Nanobody designs against a Mycobacteriaceae thioesterase

A glutamate stands out from a helix at this site on a Mycobacteriaceae thioesterase, surrounded by mostly hydrophobic side chains and flanked by the edge of a β-strand. The binder is a 122-residue nanobody. All structures here are predicted, and the verdicts on binding come from scoring their interfaces, with nothing measured.

Target sequence: MSGYWKAVEVAIPVNMHPVHINSFVTAEIHMLARRAGETVADVRIGAPREPRGDFIAWSASYLPARQMIPA

Starting nanobody: QVQLQESGGGLVQAGGSLRLSCAVSGSTFEDYSMGWYRQAPGKQREFVASILLSGSTTYRDSVKGRFTISRDNAKNTVYLQMNSLKPEDTAVYYCNALESVRPIGSPAGEYWGQGTQVTVSS

Computed backbone of the complex, before any changes:
Amino acid sequence: MSGYWKAVEVAIPVNMHPVHINSFVTAEIHMLARRAGETVADVRIGAPREPRGDFIAWSASYLPARQMIPA
Amino acid sequence: QVQLQESGGGLVQAGGSLRLSCAVSGSTFEDYSMGWYRQAPGKQREFVASILLSGSTTYRDSVKGRFTISRDNAKNTVYLQMNSLKPEDTAVYYCNALESVRPIGSPAGEYWGQGTQVTVSS
Repeated sequence: MSGYWKAVEVAIPVNMHPVHINSFVTAEIHMLARRAGETVADVRIGAPREPRGDFIAWSASYLPARQMIPA
Repeated sequence: QVQLQESGGGLVQAGGSLRLSCAVSGSTFEDYSMGWYRQAPGKQREFVASILLSGSTTYRDSVKGRFTISRDNAKNTVYLQMNSLKPEDTAVYYCNALESVRPIGSPAGEYWGQGTQVTVSS
């Protein structure tokens, strides 16, 4: 199943320093994909959504790779 | 149904330490970012610490270097080690679980524990 992007939202605490947002969003997506048996070929980070309490949902998408990477 | 159970609160003298625990049941623990929040009487709840799926941690500035959040996925438990406690740390501490990554348009899954009281005497 090559070539299509999965659209997601990633929840990030509102107190997280903005300089770290991209790396944290990317890392959370890699962890989710890994547990689903996928590796991540690419990540695109979109806009933050309106804050809800103590977190902000960031729009993002990722492109899964076809093959698992052995440990 | 996701359930969160805090423990480890109590009364401690300033400069002392406590370890809070939050056991999670009813769902796949590894899908959640875990956090600790606190609320003192008459104040708004405030963020204390979180640990993301990736293991990355984030702390409120006033607790950095004194508090450590950690998770044990095998025991479905998150911890808050609180050292060098100060009277201003007195609050009810709440565990929080939040679905970190979800499909666009899905409802957010967020769950709270009942809270555990931490009292730091001078």

Numbering is sequential along each chain, with no antibody scheme. Residues written with a letter and number, such as that glutamate, E28, are the target's unless marked otherwise, and "position" always refers to the binder.

In the starting model, CDR2 lies against F24, A27, E28 and M31 on the helix and reaches P13. CDR3 runs along the strand, forming backbone hydrogen bonds with A7, E9 and A11. CDR1 meets R35, while the framework touches N15 and D54. This design is the first lead, and each candidate is built on the current lead and compared with it.

1. S to D at position 56 with R to A at position 102 scores below the starting design. The serine packs on F24, and the arginine has a salt bridge and backbone hydrogen bond with E9, but the candidate cannot be placed reliably. Either a charge beside the aromatic ring or the removal of the salt bridge could be responsible. Neither substitution is kept.

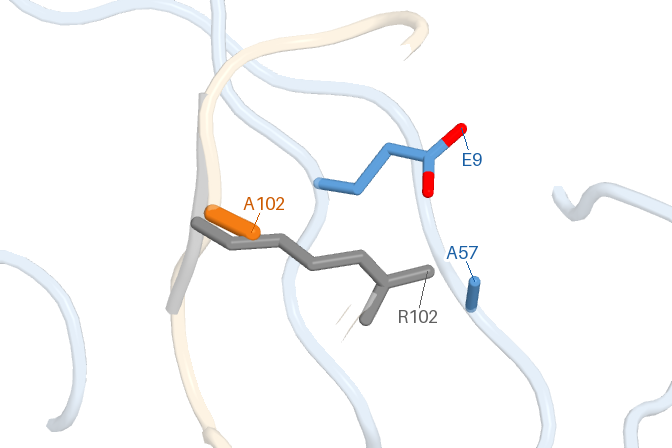
R to A at position 102 near target E9 and A57, with the old side chain gray, the new one orange and target residues blue. The close-ups each come from a single predicted structure, whose polar contacts are dashed; a bond that most other predictions lack is treated as absent in the text.

2. R to Y at position 102 is predicted to be advantageous. The backbone hydrogen bond with E9 remains, and the salt bridge gives way to a hydrogen bond and packing against that glutamate. The binder's L52 also gains contact with M16. A ring with a polar tip apparently serves E9 well without a positive charge. This becomes the current lead.

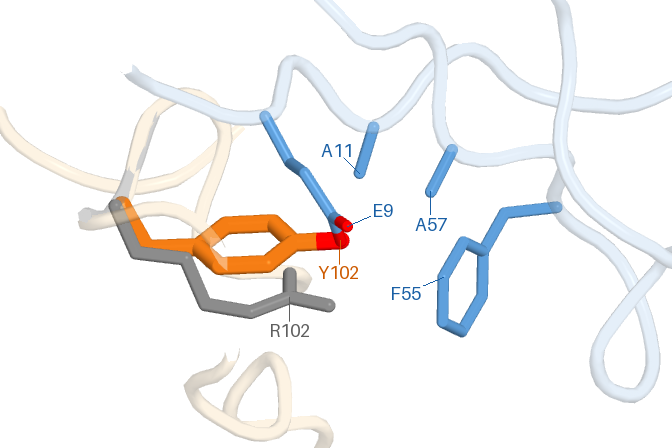
R to Y at position 102, with target E9, A11, F55 and A57.

3. I to A at position 104 scores level with the current lead. Alanine gives up packing on E9 but still touches A7 and V8 and keeps the backbone hydrogen bond to A7. The main chain seems to matter more here than side-chain bulk. The lead is unchanged.

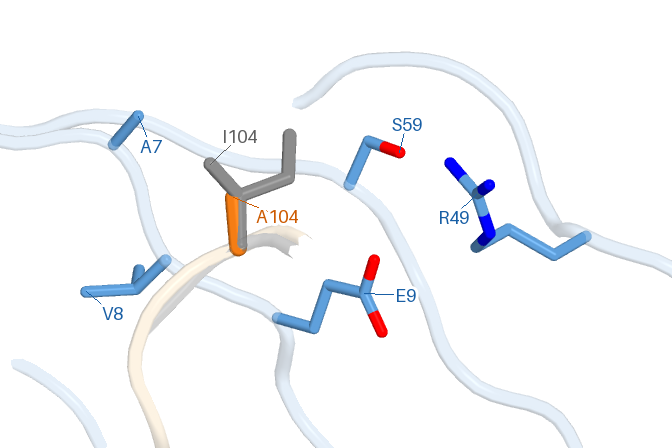
I to A at position 104, with target A7, V8 and E9.

4. S to A at position 33, L to I at position 53 and S to A at position 54 are together predicted to be tolerated, without a gain. Position 33 loses a marginal contact with E28, while isoleucine adds L32 to the packing on E28 and M31. Position 54 loses its side-chain hydrogen bond to E28 but retains the backbone one. The hydroxyl may be dispensable, or gains and losses may cancel. The set is not adopted.

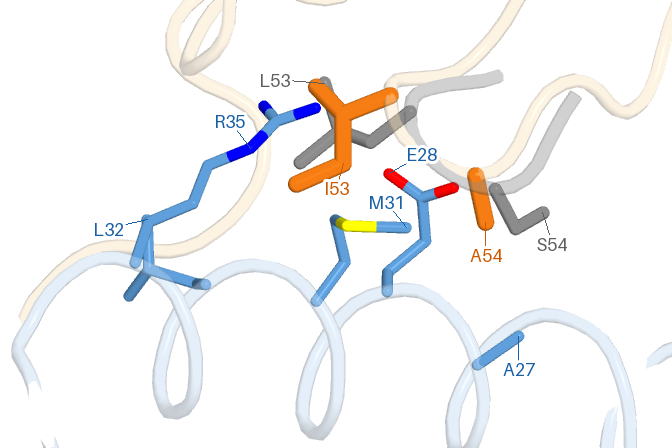
L to I at position 53 and S to A at position 54, with target A27, E28, M31 and L32.

5. S to L at position 50, S to L at position 100, V to M at position 101 and Y to E at position 102 rank far lower. No dependable arrangement of the complex emerges. In the lead, position 50 grazes P13, and the other three bind the strand, with positions 100 and 101 also reaching E28. Crowding is plausible, as is repulsion between the new glutamate and E9, but the causes cannot be separated.

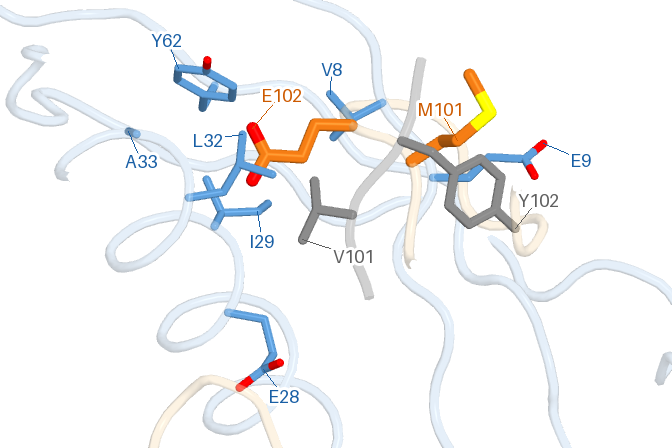
V to M at position 101 and Y to E at position 102, laid onto the earlier design's pose, with target V8, E9, E28, I29 and L32.

6. L to A at position 98 is predicted to destabilize the complex. Leucine packs on A11 and F55, and with alanine the binder's placement becomes uncertain. As this is the only change, it suggests that the patch needs a hydrophobic side chain with more reach than a methyl group. Leucine stays.

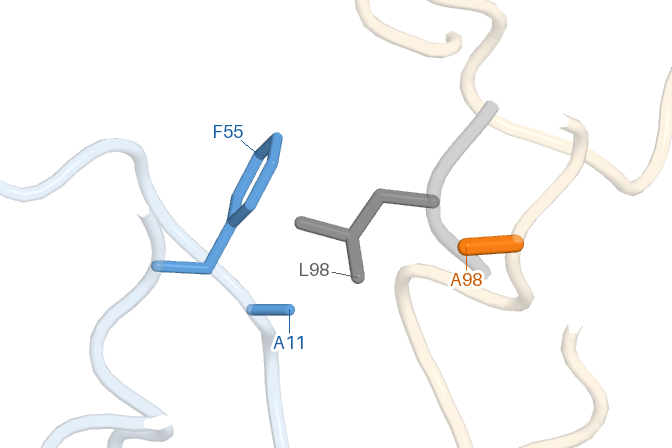
L to A at position 98, with target A11 and F55.

7. S to R at position 54, P to Y at position 103 and G to Q at position 105 score far below the current lead. The prediction does not settle on a binding mode. The serine sits against A27 and E28, whereas the proline and glycine only brush the strand. Arginine may be too large for the helix face, or replacing proline and glycine may reshape CDR3. All three are dropped.

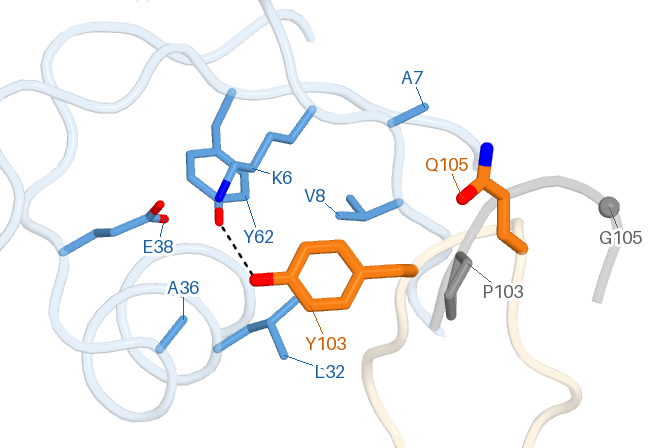
P to Y at position 103 and G to Q at position 105, with target K6, A7, V8 and L32.

8. S to A at position 54, V to I at position 101 and I to A at position 104 rank lower. The alanines keep their backbone hydrogen bonds while shedding a side-chain bond to E28 and packing on E9, respectively. Isoleucine adds I29 to valine's contacts with V8, V10, E28 and L32. Both alanines have appeared in neutral candidates, which casts suspicion on position 101 without isolating it. The lead stands.

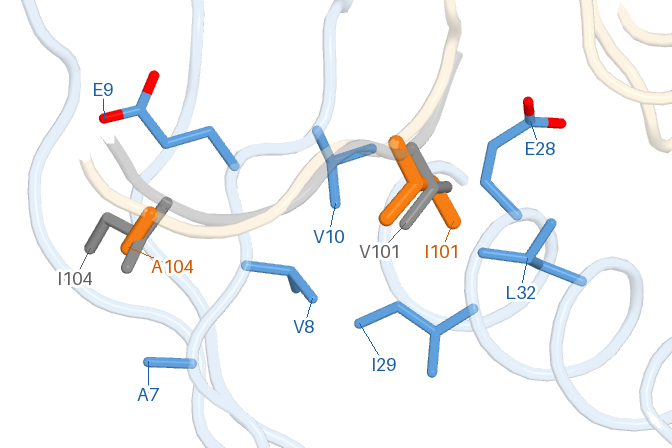
V to I at position 101 and I to A at position 104, with target A7, V8, V10, E28, I29 and L32.

9. Y to W at position 102 with A to V at position 108 is predicted to be highly damaging. In the lead, tyrosine engages E9 and alanine packs on F55, but the candidate yields no trustworthy pose. Tryptophan is bulkier and lacks the hydroxyl, and valine adds a branch beside F55. Either could disturb the fit, and neither is retained.

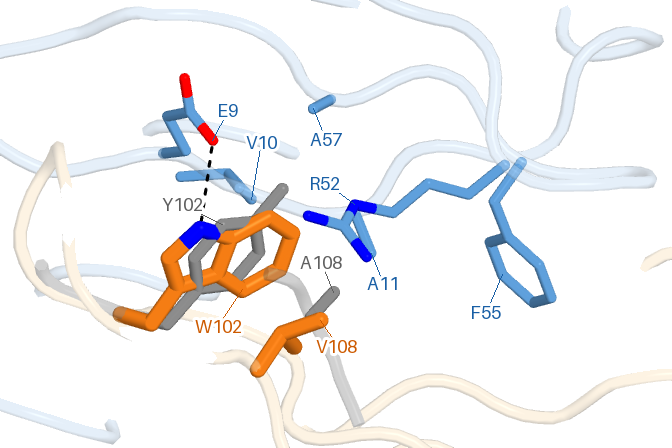
Y to W at position 102 and A to V at position 108, with target E9, A11, R52 and F55.

10. L to I at position 53 with S to A at position 100 scores above the current lead. Isoleucine again extends the helix packing to L32. Alanine keeps the backbone pairing with A11 and loses serine's hydrogen bond to E28, so that bond is evidently not essential. A small nonpolar group may suit the space between strand and helix, though the gain belongs to the pair. Both are carried forward.

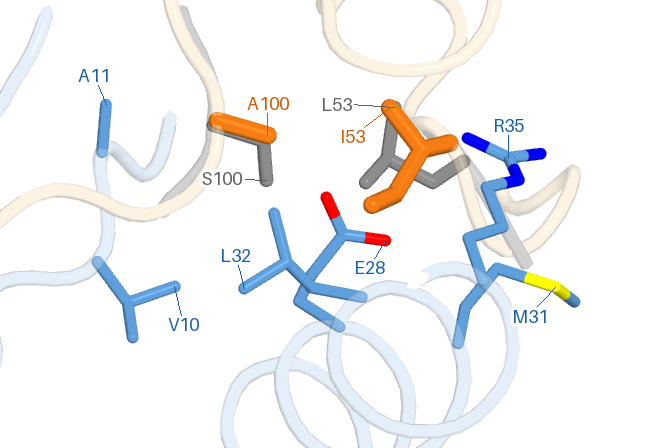
L to I at position 53 and S to A at position 100, with target V10, A11, E28, M31 and L32.

11. Y to R at position 102 ranks lower. Arginine restores the salt bridge with E9 and keeps the backbone bond, but loses tyrosine's packing and brings its charge close to the target's R52. That repulsion may offset the salt bridge. The result agrees with candidate 2, and tyrosine remains in the lead.

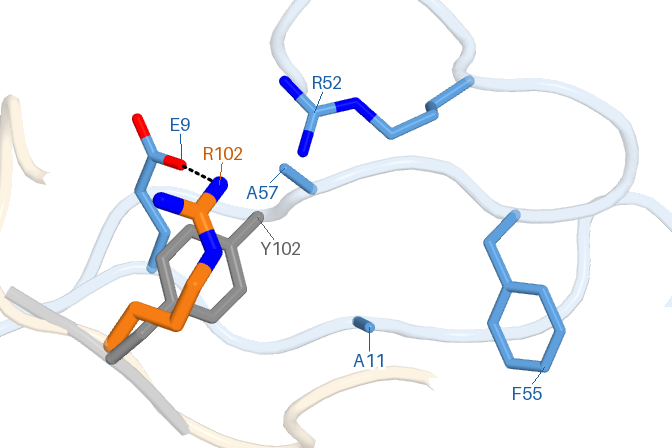
Y to R at position 102, with target E9, A11, R52 and F55.

12. V to I at position 101 is predicted to destabilize the complex severely. The extra carbon reaches I29 as before, but position 53 loses its packing on L32 and position 104 its backbone hydrogen bond with A7. Valine probably fills this pocket already, so a larger residue displaces neighboring contacts. This supports the suspicion raised by candidate 8, and valine is kept.

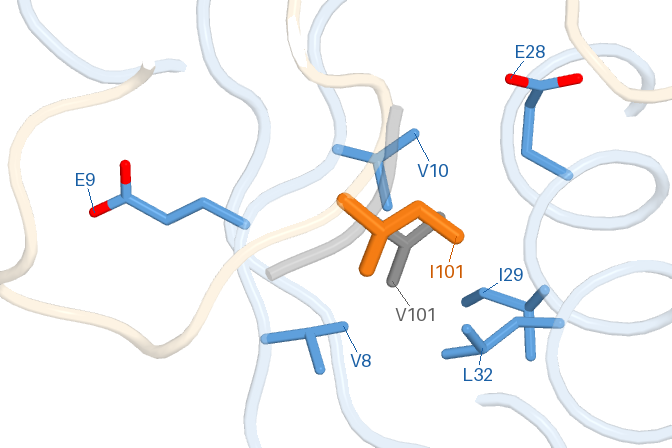
V to I at position 101, with target V8, V10, E28, I29 and L32.

13. A to V at position 100 scores far below the current lead. Alanine pairs with the backbone of A11, whereas the valine variant has no well-defined placement. Serine and alanine are both accommodated here, while valine and the leucine of candidate 5 appear only in low-ranking designs, which points to a tight size limit. Alanine stays.

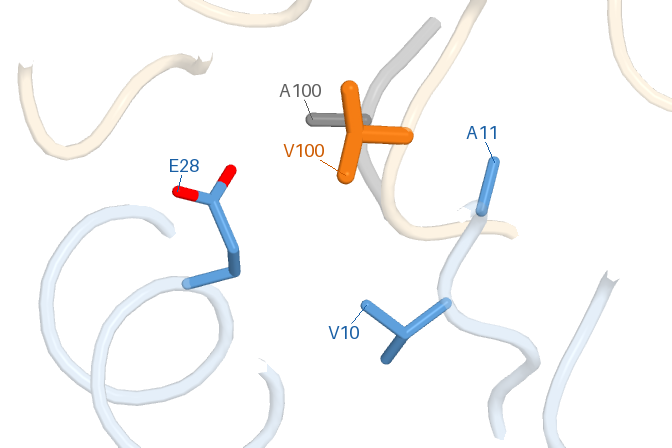
A to V at position 100, with target V10, A11 and E28.

14. S to A at position 54, Y to R at position 102 and I to L at position 104 are predicted to stabilize the complex. Alanine trades a side-chain hydrogen bond to E28 for packing, arginine holds E9 only through the backbone, and leucine preserves isoleucine's contacts. Elsewhere, the binder's T58 gains packing on P13, its T58 and Y59 form hydrogen bonds to N15, and its F47 leaves N15. Arginine alone scores lower in candidate 11, so a small shift of the whole interface may explain the gain. All three enter the new lead.

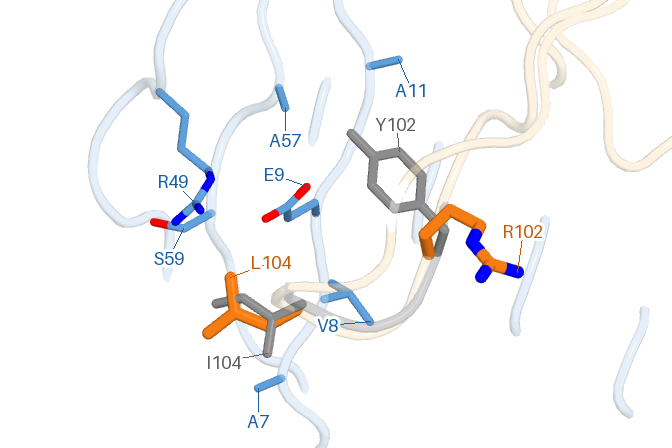
I to L at position 104 and Y to R at position 102, with target A7, V8, E9 and A11.

15. L to K at position 52 with A to Y at position 108 ranks far lower. The model can no longer locate the binder with confidence. In the lead, leucine packs on P13, M16 and E28, and alanine lies at the fringe of R52. Burying lysine's charge in a largely nonpolar patch could be costly even with E28 nearby, although tyrosine's bulk may contribute. The pair is discarded.

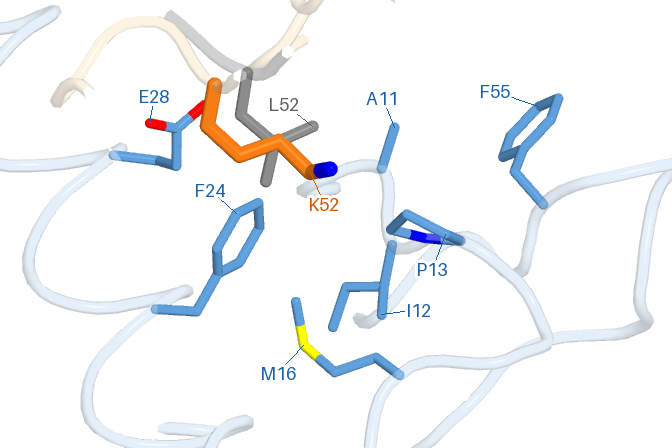
L to K at position 52, with target P13, M16, F24 and E28.

16. S to T at position 33, T to S at position 58, L to A at position 104 and A to Q at position 108 score above the current lead. Position 33 now packs on P13, and position 108 on F55. Position 58 gives up packing on P13 and N15, but bonds to the N15 backbone and still touches M16. Position 104 releases E9 and keeps A7 and V8. The binder's S50 and L52 gain P13 and F24, respectively, and its F47 exchanges D54 for N15. Better coverage of the nonpolar surface may account for the gain, with no single substitution isolated. This becomes the current lead.

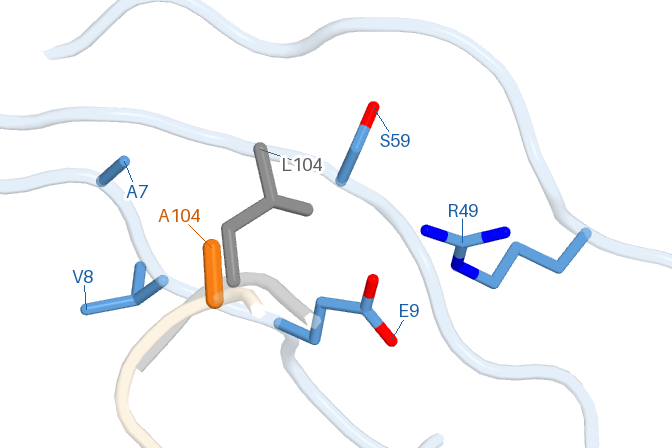
L to A at position 104, with target A7, V8 and E9.

17. S to N at position 50, L to Q at position 52 and A to T at position 54 are predicted to be very damaging. Asparagine only skims P13 and F55. Glutamine finds a hydrogen bond to the A11 backbone but abandons leucine's packing on P13, M16, F24 and E28. Threonine loses the backbone bond to E28, and position 58 lets go of N15 and M16. The new polar contact seems a poor exchange for these losses, and the lead holds.

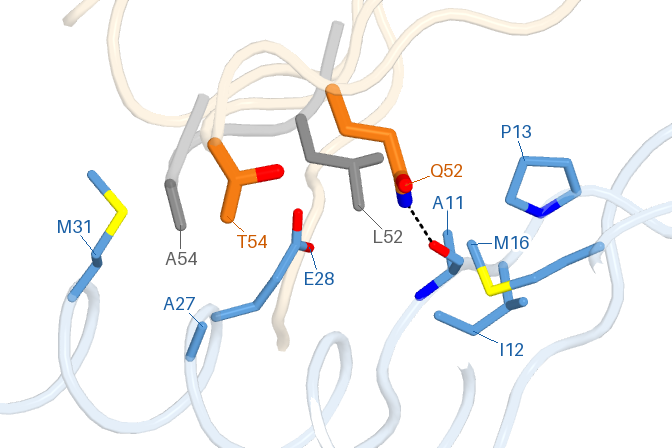
L to Q at position 52 and A to T at position 54, with target A11, P13, M16, A27 and E28.

18. T to D at position 28 with E to Q at position 30 leaves the ranking essentially unchanged. Position 28 remains at the margin of R35, glutamine adds a hydrogen bond to that arginine, and position 53 picks up L32. These additions bring no clear benefit, perhaps because water competes for polar groups at the rim. The pair is not taken up.

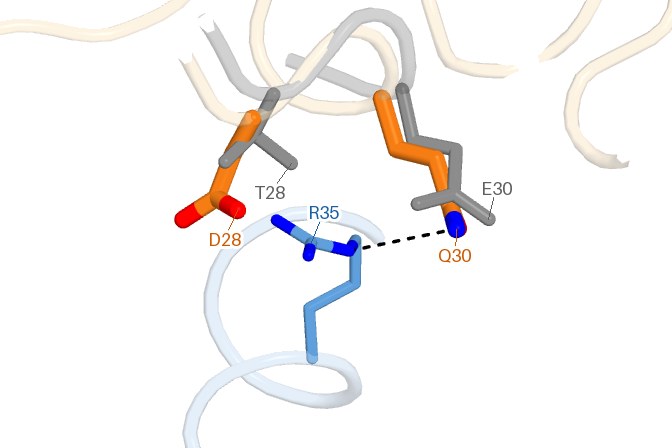
E to Q at position 30 and T to D at position 28, with target R35.

19. S to F at position 50 with A to L at position 54 scores far below the current lead. The larger side chains reach M16 and M31, respectively, but positions 53 and 54 lose their backbone hydrogen bonds to E28. Position 52 also loses P13, and position 58 its bond to N15. The added bulk probably lifts CDR2 from its seat, and neither substitution is kept.

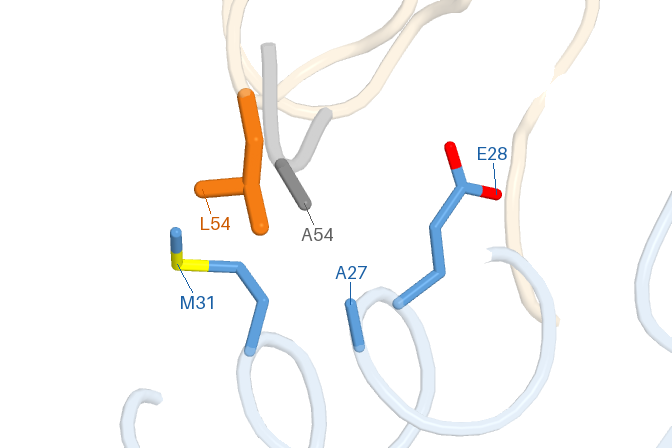
A to L at position 54, with target A27, E28 and M31.

The best design overall is candidate 16, which ranks far above the start and has a confidently predicted interface. It differs from the start in having T at position 33, I at 53, A at 54, S at 58, A at 100, A at 104 and Q at 108. Position 102 is back to arginine, which in this model packs on E9 and forms a salt bridge with it.

Final nanobody: QVQLQESGGGLVQAGGSLRLSCAVSGSTFEDYTMGWYRQAPGKQREFVASILIAGSTSYRDSVKGRFTISRDNAKNTVYLQMNSLKPEDTAVYYCNALEAVRPAGSPQGEYWGQGTQVTVSS

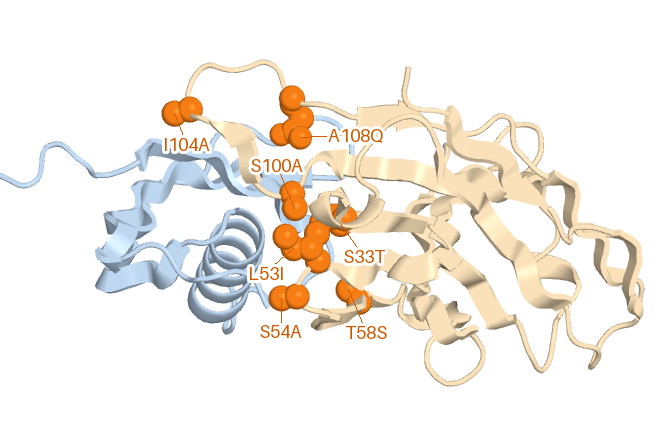
The final complex, with the target pale blue, the binder pale orange and side chains that differ from the start as orange spheres.

The predictions favor a binder that pairs its backbone with A11, E9 and A7 through positions 100, 102 and 104, and holds E28 through the backbone of positions 53 and 54. Side chains should leave room for those bonds: a small residue at 100, valine at 101, and alanine or serine at 54. Position 104 accepts alanine or a larger aliphatic residue. Position 102 suits tyrosine or arginine facing E9, with tyrosine ahead in both direct comparisons and arginine present in the best combination.

For nonpolar packing, the models favor leucine at position 98 against A11 and F55, leucine at 52 among P13, M16 and F24, and isoleucine or leucine at 53 against M31. The best design also has small residues at 33 and 50 on P13, serine at 58 by N15, glutamine at 108 on F55 and aspartate at 31 paired with R35, though none of these is tested alone.

The clearest things to avoid, each shown by a single substitution, are enlarging position 100 or 101 and trimming position 98. Larger residues at 50 or 54, polar or charged ones at 52, and glutamate or tryptophan at 102 appear only in combinations that rank far lower, so they warrant caution on less direct evidence. Across this site, the predictions favor a close fit that preserves backbone hydrogen bonds over extra contacts gained through bulk.